The binder, a nanobody, covered a mostly helical surface of a 4-oxalocrotonate tautomerase-like domain-containing protein from Alteromonadaceae, where glutamines and acidic residues lay among small and hydrophobic side chains. All structures and changes in binding described here were computed, and none was checked by measurement.

Target sequence: MPIVKFHLADKDISDDQIESVIEQATQIYAEVLDSPVERIRVFVDLHAPNLIGVGGKLVSKGGKNAPFFEFIVMKGRTLAQRQAIAEQFTAMLAATLNVDRAEIRGNCYTVEPENWSIAGSLASEIRKAEIEARANAAS

Starting nanobody, numbered sequentially rather than by an antibody scheme: EVQLVESGGGLVQAGGSLRLSCVASGIDDGLGAMAWYRQPPGNERDWVATILRRGILYADSVKGRFTVSRDNAKNTLYLQMNSLEPEDTATYYCWDVKNNIWGQGTLVTVSS

In silico complex, binder last:
Amino acid sequence: MPIVKFHLADKDISDDQIESVIEQATQIYAEVLDSPVERIRVFVDLHAPNLIGVGGKLVSKGGKNAPFFEFIVMKGRTLAQRQAIAEQFTAMLAATLNVDRAEIRGNCYTVEPENWSIAGSLASEIRKAEIEARANAAS
Amino acid sequence: EVQLVESGGGLVQAGGSLRLSCVASGIDDGLGAMAWYRQPPGNERDWVATILRRGILYADSVKGRFTVSRDNAKNTLYLQMNSLEPEDTATYYCWDVKNNIWGQGTLVTVSS
Repeated sequence: MPIVKFHLADKDISDDQIESVIEQATQIYAEVLDSPVERIRVFVDLHAPNLIGVGGKLVSKGGKNAPFFEFIVMKGRTLAQRQAIAEQFTAMLAATLNVDRAEIRGNCYTVEPENWSIAGSLASEIRKAEIEARANAAS
Repeated sequence: EVQLVESGGGLVQAGGSLRLSCVASGIDDGLGAMAWYRQPPGNERDWVATILRRGILYADSVKGRFTVSRDNAKNTLYLQMNSLEPEDTATYYCWDVKNNIWGQGTLVTVSS
């Protein structure tokens, strides 16, 4: 279940830019992971500029605009896929928000299936059925 | 397997134009997410542009000067480079984002 949260400064950012971040992140995820768009969640957290410090300087007092993102994928996504997501999110943020890409940071969290809930069921239970179905199809 | 071949690089005077091509083979369902990168001499590879099915993103340094397009019938990605500057000198690569496949690169040299 691909999920990403973008931590952005609530300064000089328009609703159109926020919508663009959400739309483009969804497409990047869908294309890299070969995932249906319906499964993708994108959250944008706008933080007050006086509550963000970059290099010890508040954004409200001229500190740098330095977006941070956290994206979550199920364990088993390859390093190449995770690298492609991180690079494309960075490129998209830099282009959409007119920020220096060198200031953008991101983290990938991998989640074990037994720690992930879909409609109240653990993904480890759903994955068991999938693994058995794949094994039977291979015989 | 997917293979990417860039072409169209060369020597050009500042202010000039070039069009690069990236031909993809081994693609069954048309081009997905594709990107252009460049590597200036002695430097790291820099992002230039990404073309998605529904949009195109450009690095600030090329916005307004470079245009990405695709011809899905030919599985070809294009980079039209106008108003070239010496800082645009680099080896240009195309990248298939989904498959993590890079082309061999094509050298662009912009003289002042």

Each step was built on and compared with the baseline, the best design up to that point.

Step 1 swapped V to W at position 97 in CDR3, where the valine rested against target Q88. Predicted binding was reduced, and the variant could not be placed reliably on the target. The indole ring was probably too large for the space.

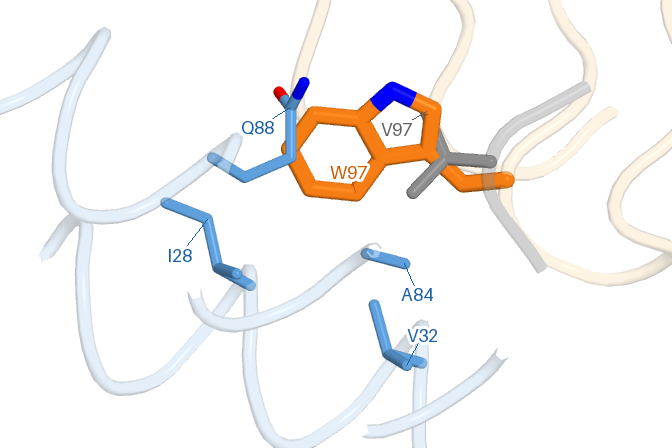
V to W at position 97, overlaid on the earlier pose near target I28, V32, A84 and Q88, with the old side chain gray, the new one orange and the target blue. In every panel, a dashed line is a polar contact in that particular model; the text follows the consensus of the predictions, so the two can differ.

Step 2 combined Y to I at position 58 in CDR2 with N to L at position 100 in CDR3. The tyrosine had grazed target A95, and the asparagine had lain against target A80. Predicted binding was greatly improved, and both swaps entered the baseline. I58 stayed marginal, while L100 reached target A80 and Q81. Binder L52 gained contact with target Q24, and the backbones of binder R53 and R54 hydrogen-bonded to target Q27, though R53 lost its packing against target E31. Leucine plausibly suited the small nonpolar A80 better than an amide did, but neither swap was tested alone.

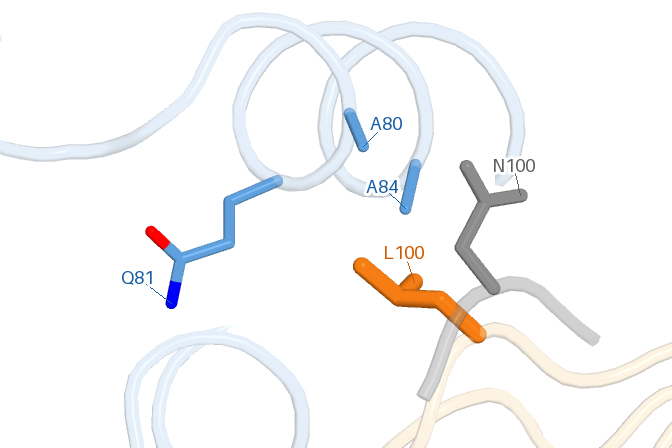
N to L at position 100, with target A80, Q81 and A84.

In step 3 the swap was R to H at position 54 in CDR2, whose backbone hydrogen-bonded to target Q27. It was predicted to be damaging. Histidine only brushed Q27, binder L52 and R53 lost their contacts with that residue, and framework K63 lost its hydrogen bond to the backbone of target A95. The loop may have sat less snugly in this design.

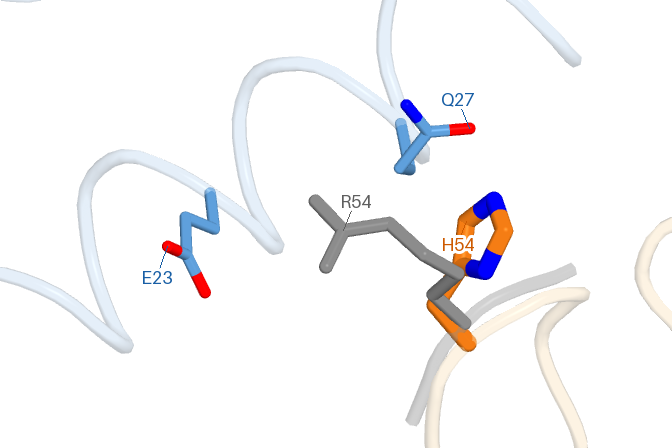
R to H at position 54, with target E23 and Q27.

Step 4 changed L to H at position 100, where leucine lay across target A80 and Q81. Predicted binding was sharply reduced, and no dependable model of the complex emerged. Like the original asparagine, histidine is polar, which suggested that this spot preferred an aliphatic side chain.

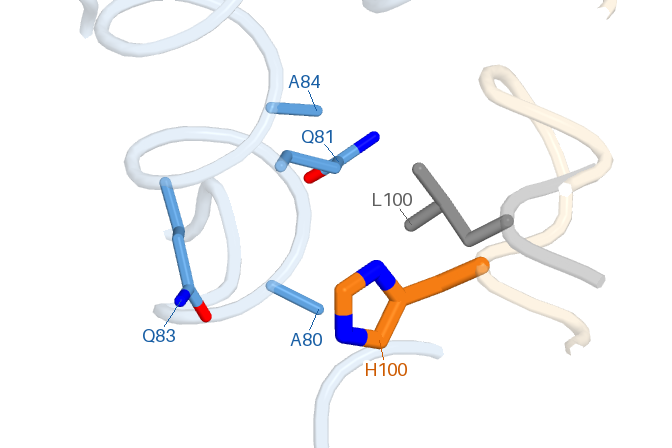
L to H at position 100, with target A80, Q81, Q83 and A84.

G to T at position 32 in CDR1 came in step 5. The glycine had made only glancing contact with target E31. The swap was predicted to be advantageous and joined the baseline. Threonine hydrogen-bonded to E31, and binder K98 gained a salt bridge to the same glutamate. A hydroxyl is a good partner for a carboxylate, and these gains apparently outweighed the loss of hydrogen bonds from the backbone of binder A33 to E31 and from binder K63 to target A95.

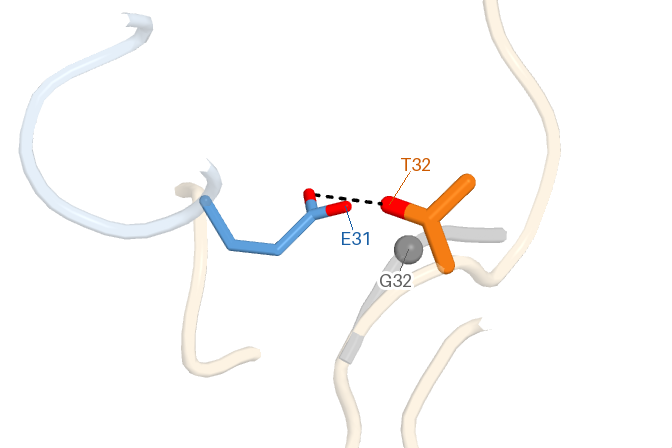
G to T at position 32, with target E31.

Step 6 made two CDR2 swaps, L to Y at position 52 and I to L at position 58. L52 had nestled against target Q24, Q27 and I28, while I58 skimmed target A95. The pair was predicted to be severely damaging. Tyrosine left Q24, reached target E31 and hydrogen-bonded to target Q88, but the whole binder shifted, breaking the bonds from binder T32 to E31 and from binder R53 to Q27. L58 remained peripheral, so the bulky ring was the likelier cause.

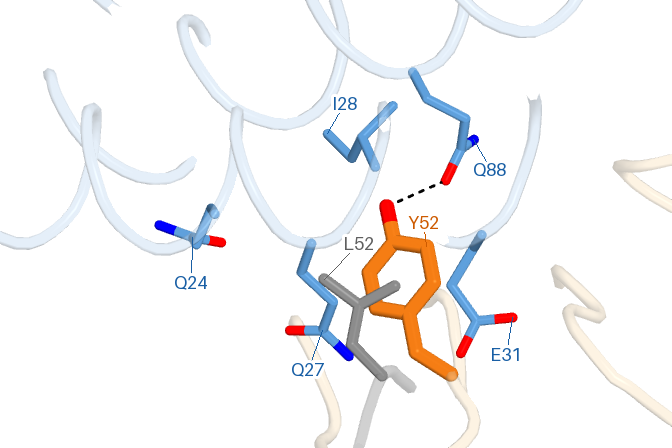
L to Y at position 52, with target Q24, Q27, I28, E31 and Q88.

Step 7 swapped V to A at position 97, the valine beside target Q88. Predicted binding was strongly reduced, and the binder's placement became uncertain. Since tryptophan had also fared poorly, the site seemed to need a side chain of about valine's size, with alanine leaving a gap.

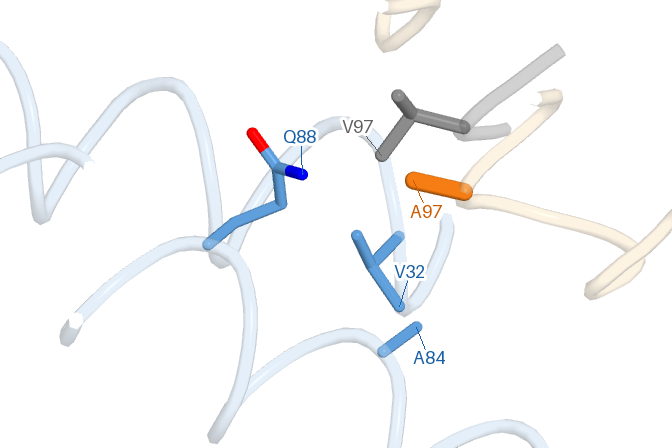
V to A at position 97, with target V32, A84 and Q88.

Step 8 paired T to A at position 50 with L to G at position 57, both in CDR2. T50 had hydrogen-bonded to target Q88, and L57 had covered target M92 and A95. Together they were predicted to be highly damaging, and no trustworthy binding arrangement was found. Removing either the hydroxyl or the hydrophobic side chain could have been responsible.

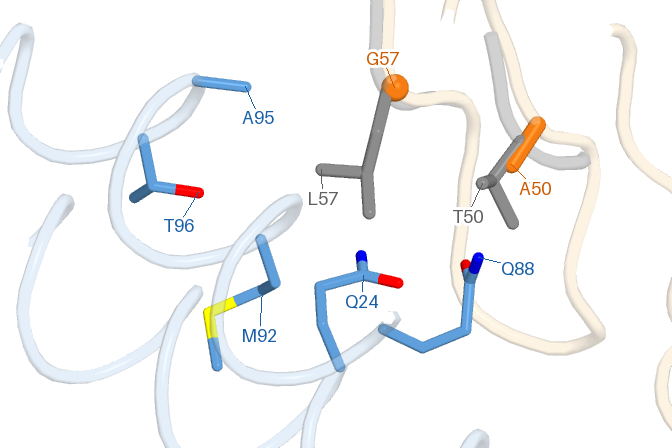
L to G at position 57 and T to A at position 50, overlaid on the earlier pose near target Q24, Q88, M92 and A95.

For step 9, A to P at position 33 in CDR1 accompanied L to F at position 52. The alanine had touched target E31, and the leucine target Q24, Q27 and I28. Predicted binding was much reduced. Proline still met E31, while phenylalanine kept I28 and moved from the glutamines toward E31. Binder T32 lost its bond to E31, and binder R53 and R54 lost theirs to Q27. The resemblance to step 6 pointed to crowding by a ring at position 52, although proline could also have distorted CDR1.

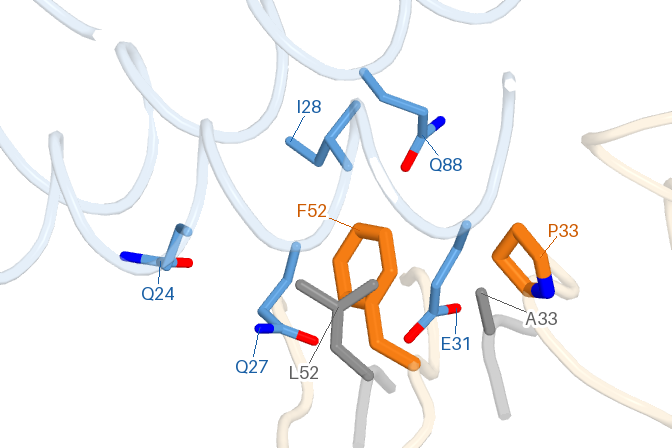
L to F at position 52 and A to P at position 33, with target Q24, Q27, I28 and E31.

Step 10 tried R to F at position 54, where the backbone bonded to target Q27. The swap was predicted to be damaging. Yet phenylalanine kept that bond, leaned on Q27 and added a backbone hydrogen bond to target Q24, so the contacts did not explain the result.

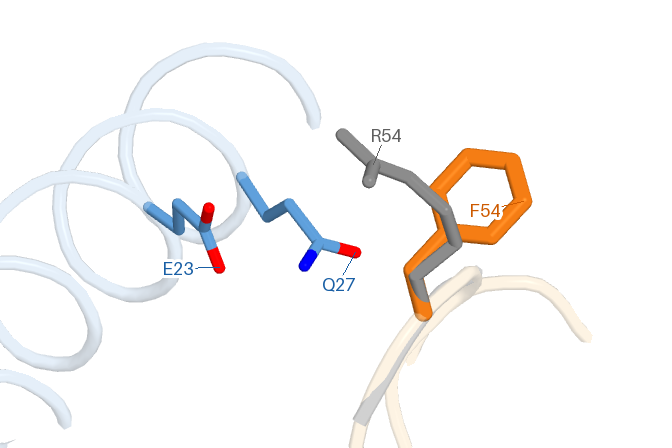
R to F at position 54, with target E23 and Q27.

Step 11 joined A to T at position 33 with T to K at position 50. A33 had sat against target E31, and T50 had hydrogen-bonded to target Q88. A large reduction in binding was predicted, with no credible docking of the binder. Both replacements were bigger and may have overfilled the interface, but their effects could not be separated.

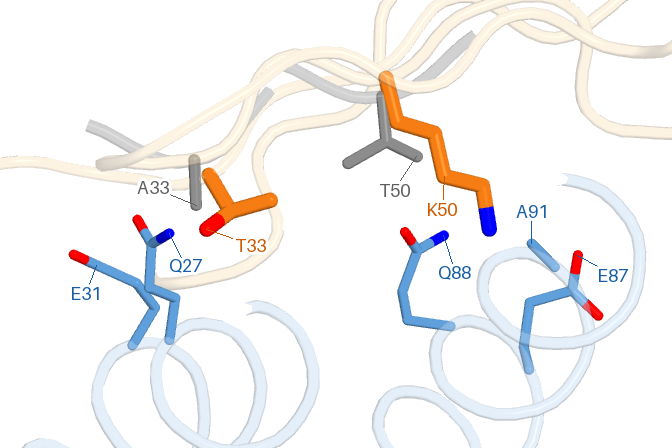
T to K at position 50 and A to T at position 33, overlaid on the earlier pose near target E31, E87 and Q88.

In step 12, L to F at position 57 replaced the leucine lying over target M92 and A95. Predicted binding was improved, and this design became the baseline. Phenylalanine kept both contacts and extended to target Q24 and A91, while binder K63 recovered its hydrogen bond to the A95 backbone. The broad ring probably covered this largely nonpolar patch more completely.

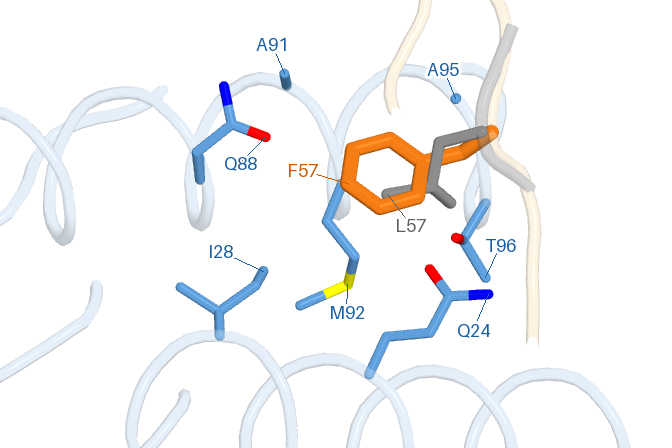
L to F at position 57, with target Q24, A91, M92 and A95.

Step 13 swapped T to L at position 32, where threonine hydrogen-bonded to target E31. Predicted binding was reduced. Leucine scarcely met the glutamate, and binder K98 lost its salt bridge to it, supporting the idea that the small hydroxyl-bearing side chain helped organize the polar contacts there.

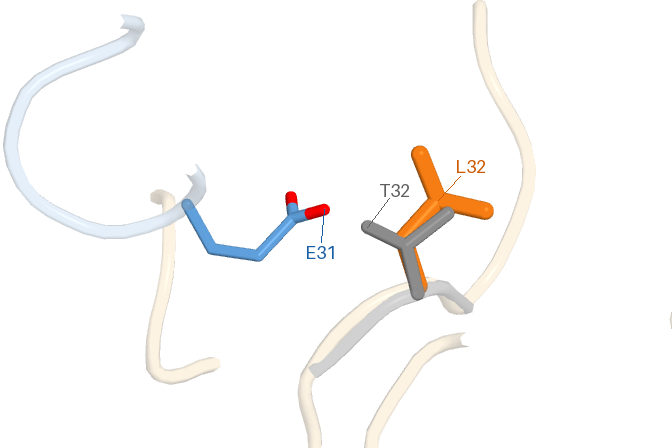
T to L at position 32, with target E31.

Step 14 returned to R to H at position 54. In this baseline the arginine formed a salt bridge with target E23 as well as the backbone bond to target Q27. The swap was predicted to be tolerated, with binding about the same, and arginine was retained. Histidine lost the salt bridge but, unlike in step 3, kept the Q27 bond. The salt bridge therefore seemed to add little, and the effect of histidine appeared to depend on the surrounding design.

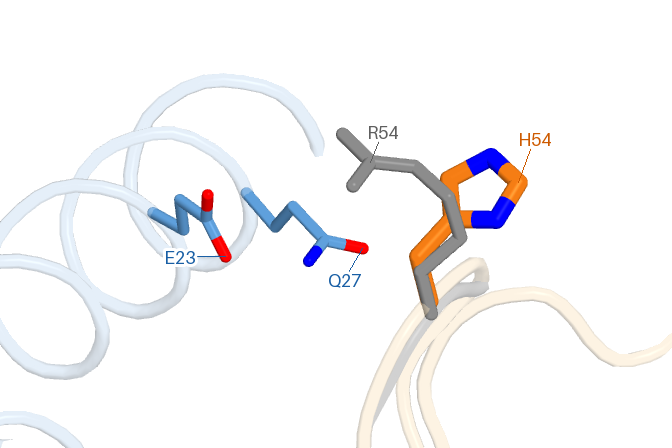
R to H at position 54, with target E23 and Q27.

Step 15 changed I to T at position 56 in CDR2, a residue only just within reach of target Q24. Predicted binding was essentially unchanged, and the baseline stood. Threonine made no lasting contact with the target, as might be expected at the edge of the interface.

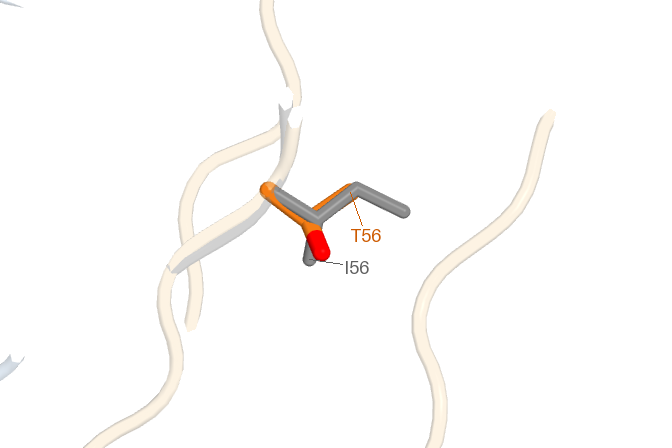
I to T at position 56, with no target residue close enough to be drawn.

Step 16 brought together A to R at position 33, which had touched target E31, and L to N at position 52, which had fitted against target Q24, Q27 and I28. The combination was predicted to be very damaging and yielded no well-defined complex. Arginine may have lacked room despite the nearby negative charge, or asparagine may have been too polar for I28.

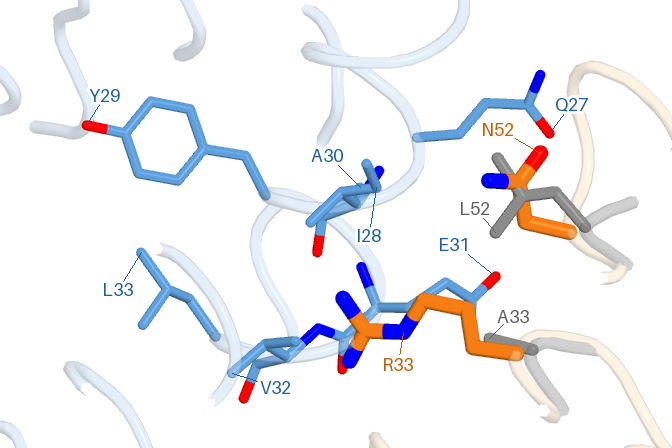
L to N at position 52 and A to R at position 33, overlaid on the earlier pose near target Q27, I28 and E31.

Step 17 introduced T to Y at position 32 and R to Y at position 54. T32 had hydrogen-bonded to target E31, while R54 had paired with target E23 and bonded through its backbone to target Q27. Predicted binding was reduced. Y32 hardly reached E31, its hydroxyl presumably held too far out. Y54 kept the backbone bond and rested on Q27 but lacked the salt bridge. Either swap could have contributed, given steps 10 and 13.

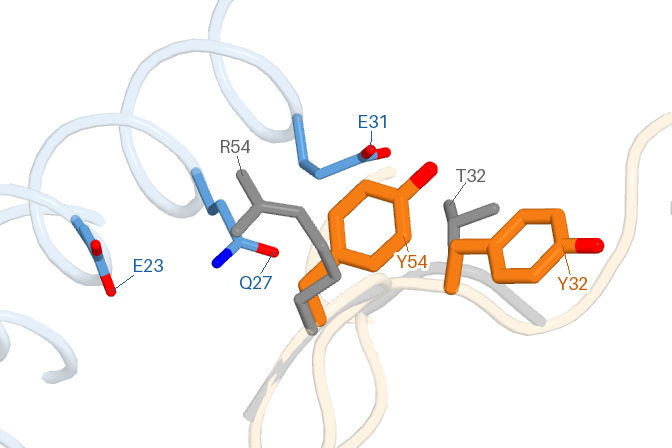
R to Y at position 54 and T to Y at position 32, with target E23, Q27 and E31.

The best design was the baseline from step 12, carrying T32, F57, I58 and L100. Its modelled interface was confident, and its predicted binding was greatly improved over the start.

Final sequence: EVQLVESGGGLVQAGGSLRLSCVASGIDDGLTAMAWYRQPPGNERDWVATILRRGIFIADSVKGRFTVSRDNAKNTLYLQMNSLEPEDTATYYCWDVKNLIWGQGTLVTVSS

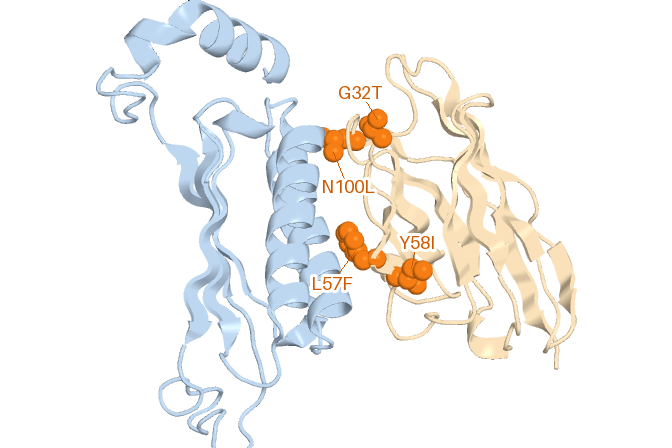
The final complex, with the target pale blue, the binder pale orange and the side chains that differ from the start as orange spheres.

Overall, the predictions favored a binder that covered the target's nonpolar patches with well-sized hydrophobic side chains: phenylalanine at position 57 over target A91, M92 and A95, leucine at 100 against target A80 and Q81, and valine at 97 beside target Q88. Around target E31 they favored a small hydrogen-bond donor at binder position 32, accompanied by salt bridges from binder R53 and K98. Binder Y37, W47 and W95 also lined the interface along target A84 to A95, but were never varied.

The predictions also favored keeping binder A33, T50 with its bond to target Q88, and L52 against target I28, although these were only changed in pairs. Backbone bonds from CDR2 to target Q27 featured in the best design, and no replacement surpassed arginine at binder position 54, while position 56 accepted a polar residue. The swaps to avoid were much larger or smaller side chains at 97, histidine at 100, bulky residues at 32, and probably aromatic rings at 52 and 54, even where they added contacts.